Client: The target is lipid A deacylase from Comamonadaceae: MLLSAFFAQRRPFALRTGGVLALLCLAGAQPALAQQPPAGAAADTPSVYLQAGRARGDTDGLTLGVTLPWRSFQHELWGGQLRGYWDVYVSRWSFDAAPGRSGHSTLLGVTPTLRYTPDQGRSPVFWEGGIGATYADKRYVTPDREFSTRFNFASHLGVGLQFGQRRQHELALRVQHVSNASIKKPNPGNNFVQLRYAMHF

The starting nanobody, numbered sequentially along its chain, is: EVQLVESGGGVVQPGGSLRLSCAASGFLFFFSSMSWVRQAPGKGPEWVSDITSNGEFTYYADSVKGRFTISRDNSKNTLYLQMNSLRPEDTALYYCARWLKFGDIPDSSSQGTLVTVSS

Modelled complex:
């Protein structure tokens, strides 16, 4: 129960406790979520996204993910609004594994992310960043780089624009760094420049 | 349509040099990693060298390392292979290929350029 208590400790988030949650309730509640009023600039609704990026050495990454907002987290900062969300995703990296050979790695990732939206949350522009973890199905090895671990940290910074009648669409430019924080060598890291399109629902 | 046109091949004596060129069109050359591949008579394709899209990293097969130099000019959509200290075992049909992210087979829309190294 400590792990579920951890989630339940998220401000009266009190997860209702529970169980399986939530998954069954969410399945049955999906129509109700679709009926929520449109949010202004800082939607408190989940999103689904597609994302593409490239790192040095022509490693390409393609990501599909979802964002799950922290509905009780809101803080005013510098005349704007600070909110947070969980970013949960799967990525596929395509790279040169050995001379003349391609390599692929599939990663799962979870990143708590903070988003700042100026002008009391009314700006269509937002800034965001987070630090999270990834787990790969195999180690990333190229002629000029080698990760020594399948578990790595991922951190990112990004800027984006919301648009659409309910600001349900987002386009963001991101940089992401993936490394094991020198827990084991070699640890060269990968820095991706990424473009994300997200749709809130 | 993708087009890759190789040139610069010929007959040269051992120890000689040649410079191969590959003119590219029909795709975003500046965004693509490129390769040189060769095929000797009666053998399968052999990877020779790779270069990243911006030219920052180059890679070579052990058999050519130190003798061959890959380069590119993105403003001219052209890939190069400088071949020095040529040996008879370098005799092959040389062709350039666009790096296919999910494939190991070279793009063979071209005929290549023949290099013959003999006394």

Consultant: Every structure and every effect on binding discussed here is a computed prediction, not a measurement.

Client: The first mutant is F102Q. The binder's Phe102 rests against the target's Ser94. How does glutamine do there?

Consultant: It underperforms the starting design in silico and has no reliable predicted placement, so its new contacts are unknown. A flexible, polar amide may be a poor substitute for the ring's broad packing surface.

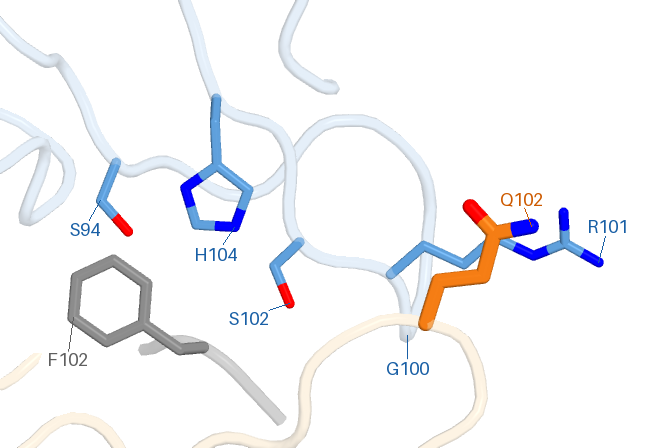
F102Q overlaid near the target's Ser94 and His104, with the old side chain gray, the new one orange and target residues blue. Throughout, dashed lines are the polar contacts of just the one model drawn; the text follows the consensus of the predictions, so the two can differ.

Client: What about F57I, W99Y and K101D together? The binder's Phe57 lies against the target's Arg56, Gly57 and Asp144. Its Trp99 hydrogen-bonds to target Asp96 and contacts Gly100 through Ser102, while its Lys101 forms a salt bridge with target Asp60.

Consultant: This mutant underperforms in silico, with no dependable binding mode. Aspartate could repel the target's Asp60, but two aromatic residues change too, so no single mutation can be blamed.

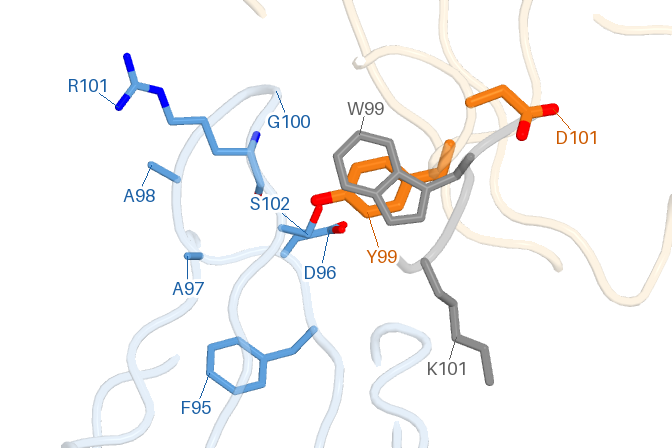
W99Y and K101D overlaid near the target's Asp96, Arg101 and Ser102.

Client: The binder's Phe31 leans on the target's Arg54 and hydrogen-bonds to it through the backbone. What does F31A do?

Consultant: In silico it underperforms, and its position on the target is uncertain. Alanine retains the backbone groups needed for that bond, which suggests that the side chain itself matters.

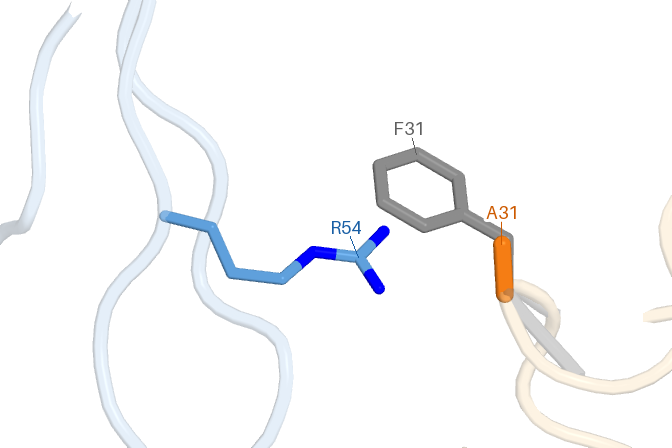
F31A overlaid beside the target's Arg54.

Client: And T52S? The binder's Thr52 sits against the target's Gly57 and Asp58.

Consultant: Serine underperforms in silico, leaving no trustworthy complex to inspect. It keeps threonine's hydroxyl but lacks the methyl group, which probably helps fill the space against this target strand.

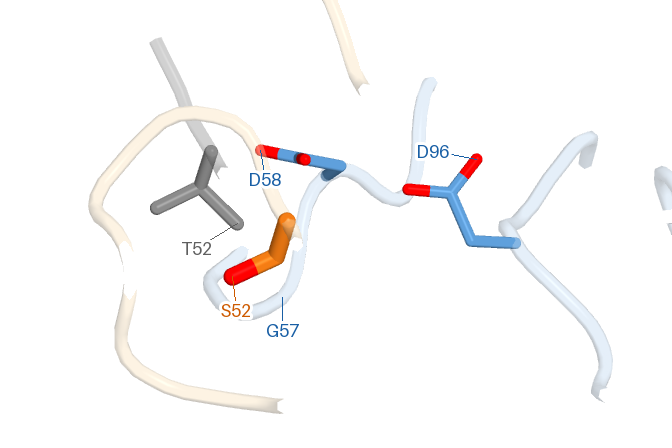
T52S beside the target's Gly57, Asp58 and Asp96.

Client: Next come F31L, S33A and K101P. These binder positions respectively contact the target's Arg54, hydrogen-bond to its Asp58 and pair with its Asp60.

Consultant: The combination underperforms in silico and cannot be placed with confidence. A ring, a hydroxyl and a positive charge all disappear, and proline restricts the backbone. Any of these could contribute.

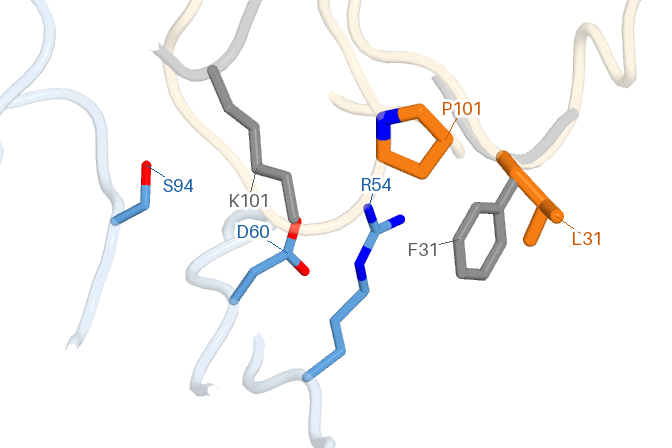
K101P and F31L overlaid near the target's Arg54, Asp60 and Ser94.

Client: How does W99S fare alone? The binder's Trp99 spans the target's Asp96, Gly100, Arg101 and Ser102.

Consultant: It underperforms in silico, without a credible docked arrangement. Serine can donate a hydrogen bond, but it is probably too short to replace an indole that both reaches the target's Asp96 and covers the surrounding surface.

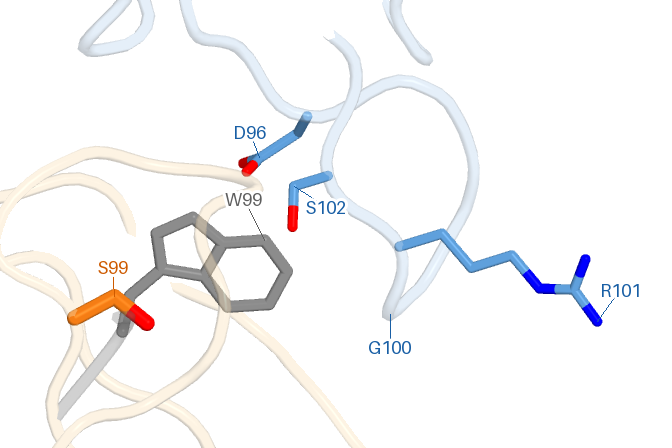
W99S overlaid near the target's Asp96, Gly100, Arg101 and Ser102.

Client: Consider F31L, F57P and K101D. They replace the binder's rings beside the target's Arg54 and Arg56, and its lysine paired with target Asp60.

Consultant: Together they underperform in silico, so the starting design remains the current lead. The geometry is unresolved. Losing flat rings beside arginines and reversing a charge are both plausible causes that cannot be separated here.

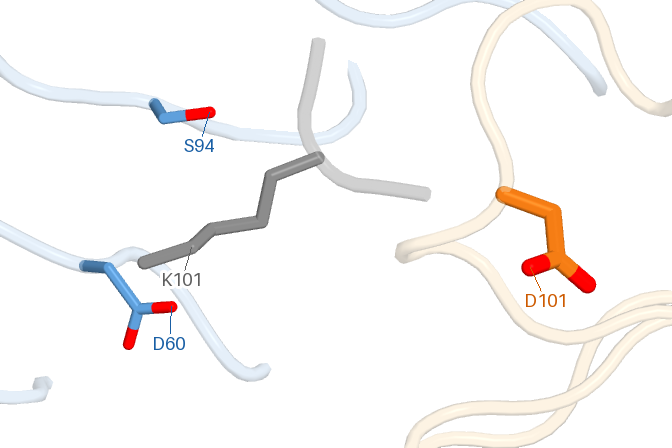
K101D overlaid near the target's Asp60 and Ser94.

Client: The binder's Gly103 only grazes the target's Ser102. What happens with G103F?

Consultant: It outperforms the start in silico and becomes the current lead. Phe103 itself finds no stable contact, but the nanobody shifts. Its Trp99 gains a hydrogen bond to target Ser102, and its Lys101 gains contact with target Phe95 and a salt bridge to Asp96. The benefit looks indirect, perhaps because replacing glycine restricts the loop's shape.

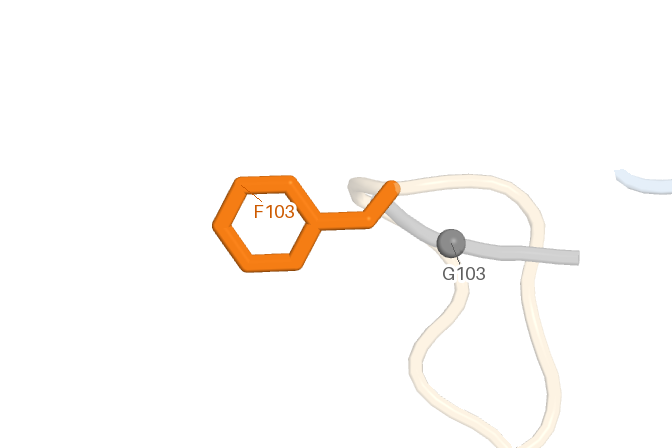
G103F with the old binder overlaid on the new pose and no target residue close enough to draw.

Client: On that background, what of S32Q, Y59H and L100V? The binder's Ser32 brushes target Asp58, its Tyr59 touches target Pro143 and hydrogen-bonds to Asp144, and its Leu100 has no consistent partner.

Consultant: This mutant outperforms the current lead in silico, and all three mutations carry forward. The binder's His59 both bonds to and rests against target Asp144, while its Gln32 and Val100 only skim target Asp58 and Ser102. Binder Trp99 gains packing against target Asp96, and binder Asp50 no longer sits near that like charge, which may ease repulsion. The binder's Lys101 gains contact with target Ser94 but loses its bonds to Asp58 and Asp96. This comparison cannot divide the credit.

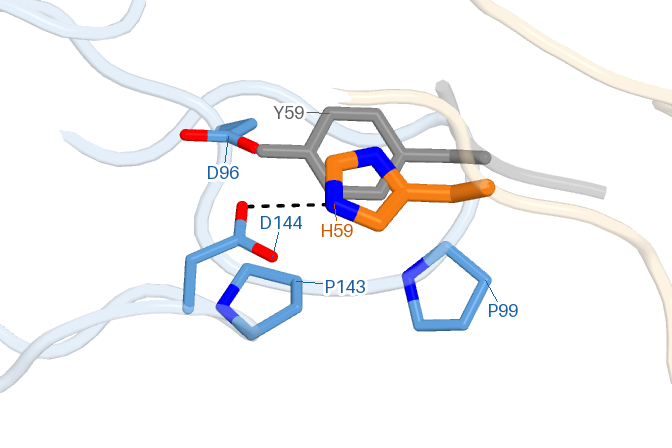
Y59H near the target's Pro143 and Asp144.

Client: Now take F31L, S33A and H59Y, at the binder residues that hydrogen-bond to the target's Arg54, Asp58 and Asp144, respectively.

Consultant: They underperform in silico by a wide margin, and no convincing complex emerges. Disturbing three attachment points at once may be too much, though their individual costs are unclear.

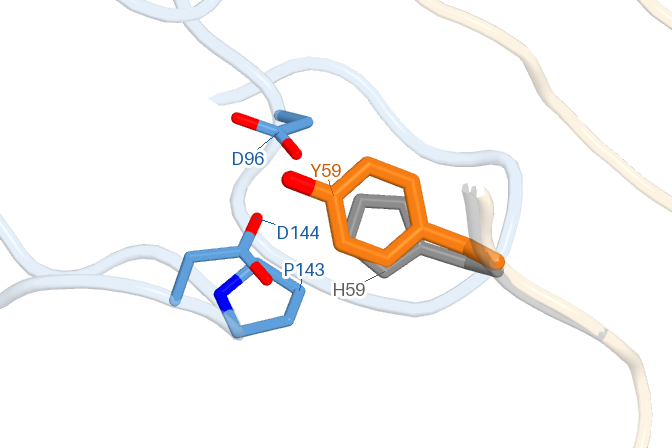
H59Y overlaid near the target's Asp96, Pro143 and Asp144.

Client: What about H59Y alone, changing only the binder's histidine against target Asp144?

Consultant: Tyrosine underperforms histidine in silico. It keeps the hydrogen bond but rests on the target's Pro143 instead of Asp144. The binder shifts, its Lys101 gaining a bond to the backbone of target Asp58 and its Trp99 losing packing against target Asp96. The smaller histidine may let the neighbouring residues seat better.

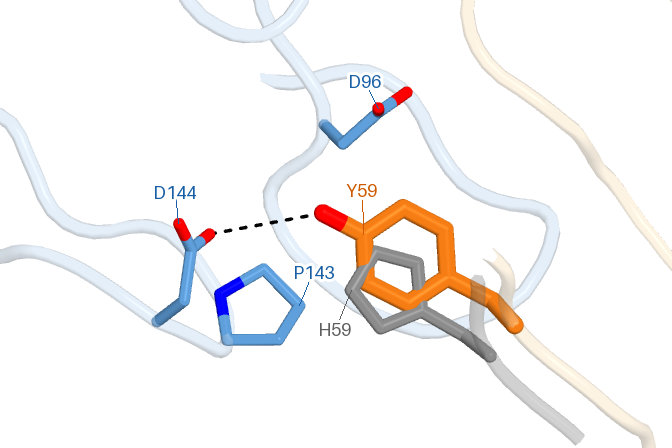
H59Y beside the target's Asp96, Pro143 and Asp144.

Client: And F57I by itself? The binder's Phe57 still covers the target's Arg56, Gly57 and Asp144.

Consultant: In silico, it underperforms the current lead heavily. Isoleucine retains only the target's Arg56. In the shifted complex, binder Glu56 loses its salt bridge to that arginine, binder His59 loses its bond to target Asp144, and binder Asp50 approaches target Asp96 again. The flat ring seems to support the polar contacts around it.

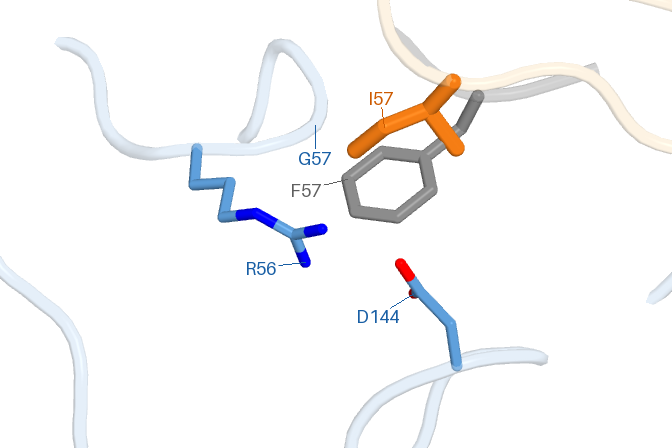
F57I beside the target's Arg56, Gly57 and Asp144.

Client: Another mutant combines S53R, H59Y and F102T. The binder's Ser53 and His59 hydrogen-bond to target Asp58 and Asp144, and its Phe102 now lies against target Leu62, Arg92 and Ser94.

Consultant: It underperforms severely in silico, with no reliable placement. Arginine might seem to suit an aspartate, but it could crowd a site where serine fits closely. Threonine also offers less packing surface than phenylalanine, and H59Y is unfavorable alone, so the cause may be shared.

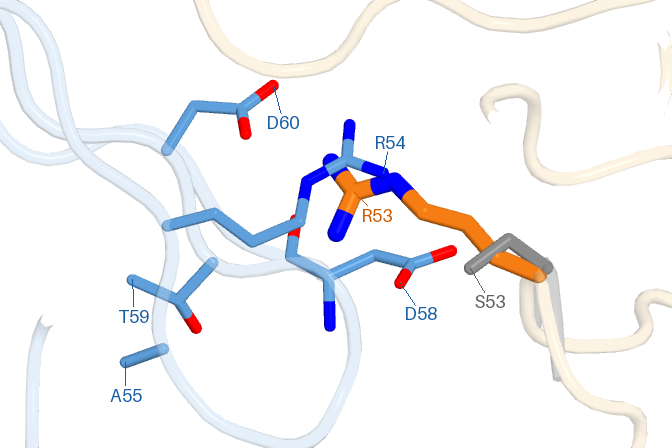
S53R overlaid near the target's Arg54, Asp58 and Asp60.

Client: How does F57L do, putting leucine in place of the binder's ring against target Arg56, Gly57 and Asp144?

Consultant: Leucine underperforms in silico, though less than isoleucine does. It holds only the target's Asp144. As the binder moves, its Glu56 loses packing against target Arg56 and its Asp50 nears target Asp96. Neither aliphatic residue spans the whole patch, so shape appears to matter beyond hydrophobicity.

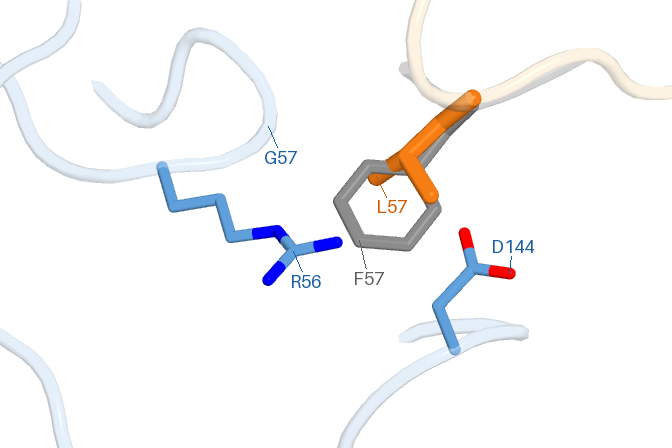
F57L near the target's Arg56, Gly57 and Asp144, with the old binder overlaid on the new pose.

Client: What about F57H, F102L and D104S? They alter the binder's rings beside target Arg56 and Leu62, plus its Asp104, which touches and hydrogen-bonds to target Ser102.

Consultant: This set greatly underperforms in silico, and its contacts cannot be assigned. Histidine is smaller and more polar than phenylalanine, leucine lacks a flat face, and serine lacks the carboxylate. Each could loosen the modelled fit.

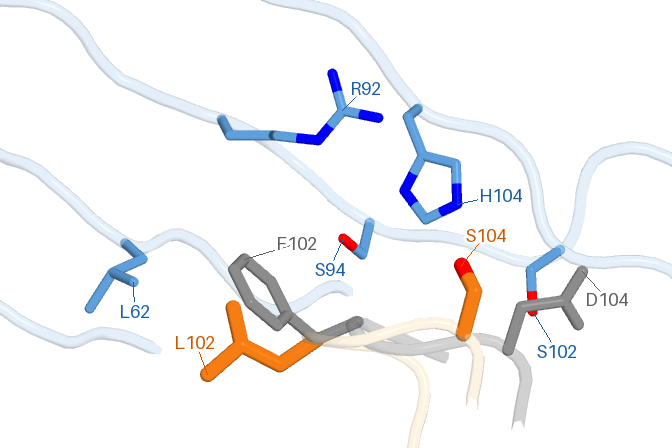
F102L and D104S overlaid near the target's Leu62, Arg92, Ser94 and Ser102.

Client: Next is K101P alone. The binder's Lys101 now lies along the target's Ser94 and Phe95, bonds to the backbone of target Gly57, and uses its own backbone to bond to target Ser102.

Consultant: Proline underperforms by a large margin in silico. It makes only glancing contact with the target's Asp60 and Ser94. The binder shifts and picks up contacts through its Ser53 and Phe102, but its Trp99 and Glu56 lose packing. Proline has neither lysine's reach nor a backbone amide hydrogen, and both may matter here.

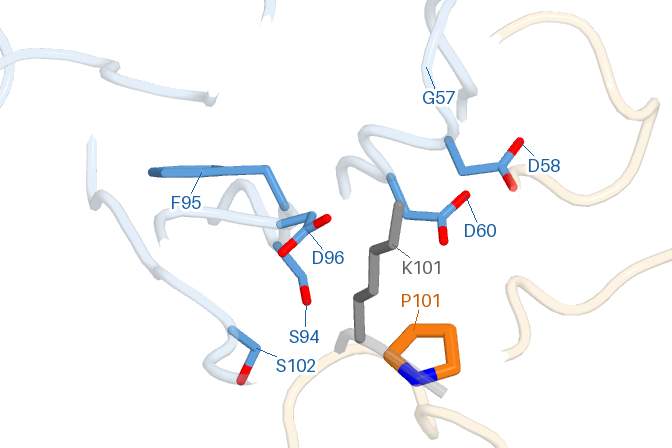
K101P among the target's Gly57, Asp60, Ser94, Phe95 and Ser102.

Client: The binder's Pro106 has no lasting contact with the target. What does P106Y do?

Consultant: It outperforms the current lead in silico and is carried forward. Tyr106 settles against the target's Gly100 and hydrogen-bonds to its backbone. With the accompanying shift, binder Pro45 meets target Phe6, while binder Phe102 leaves target Ser94. Glycine leaves the backbone accessible, which probably suits a ring tipped with a hydroxyl.

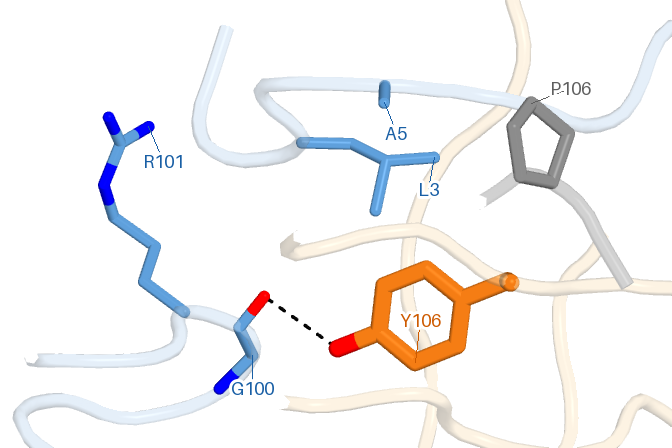
P106Y near the target's Gly100 and Arg101, with the old binder overlaid on the new pose.

Client: And H59Y, V100L and F103L? In the current lead, binder His59 engages target Pro143 and Asp144, binder Val100 skims target Ser102, and binder Phe103 now touches Phe13 in a target helix.

Consultant: The mutant underperforms in silico. The binder's Tyr59 keeps those partners and adds target Asp96, but neither leucine makes a persistent contact. The binder moves, losing the contact between its Pro45 and target Phe6 and the bond between its Tyr106 and target Gly100. Gains elsewhere, including a salt bridge from binder Lys101 to target Asp96, apparently do not compensate.

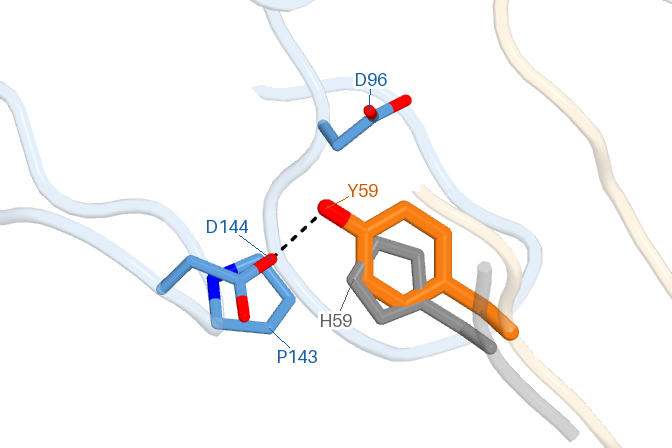
H59Y among the target's Asp96, Pro143 and Asp144.

Client: Which design ranks highest overall?

Consultant: The one carrying S32Q, Y59H, L100V, G103F and P106Y, which far outperforms the start in silico and has a confidently predicted interface: EVQLVESGGGVVQPGGSLRLSCAASGFLFFFQSMSWVRQAPGKGPEWVSDITSNGEFTHYADSVKGRFTISRDNSKNTLYLQMNSLRPEDTALYYCARWVKFFDIYDSSSQGTLVTVSS

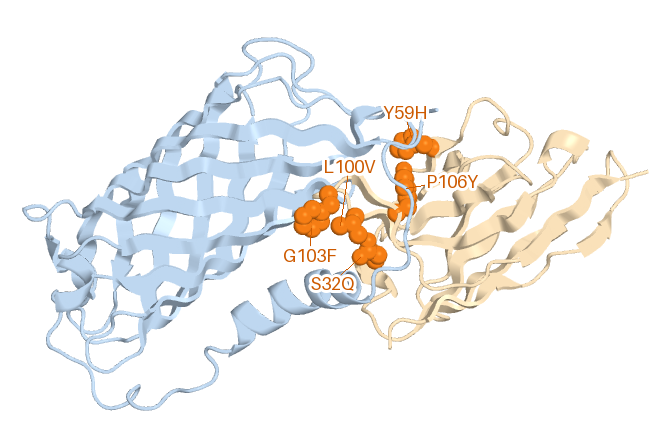
The whole final complex, with the target pale blue, the binder pale orange and side chains that differ from the start as orange spheres.

Client: What does this target want from a binder?

Consultant: The predictions favor aromatic faces combined with closely fitted hydrogen bonds. Along the target strand from Arg54 to Asp58, that means binder Phe31 and Phe57 against the arginines, with binder Glu56 supplying a salt bridge. Around target Asp58 they favor the binder's small hydroxyl residues Ser33, Thr52 and Ser53, although only Thr52 is examined alone. At target Asp144, binder His59 is preferred to tyrosine.

In the binder's long loop, they favor Trp99 over target Asp96 and Arg101, Lys101 reaching the backbone of target Gly57 and Asp58, Phe102 against target Leu62, and Asp104 bonding to target Ser102. The binder's Phe103 and Tyr106 put rings at positions that start with little or no contact, and end up beside target Phe13 and Gly100.

The predictions argue against shrinking the binder's rings at 31, 99 and 102, aliphatic replacements at 57, serine at 52 and proline at 101. More tentatively, they favor keeping the binder's Asp50 away from the target's Asp96.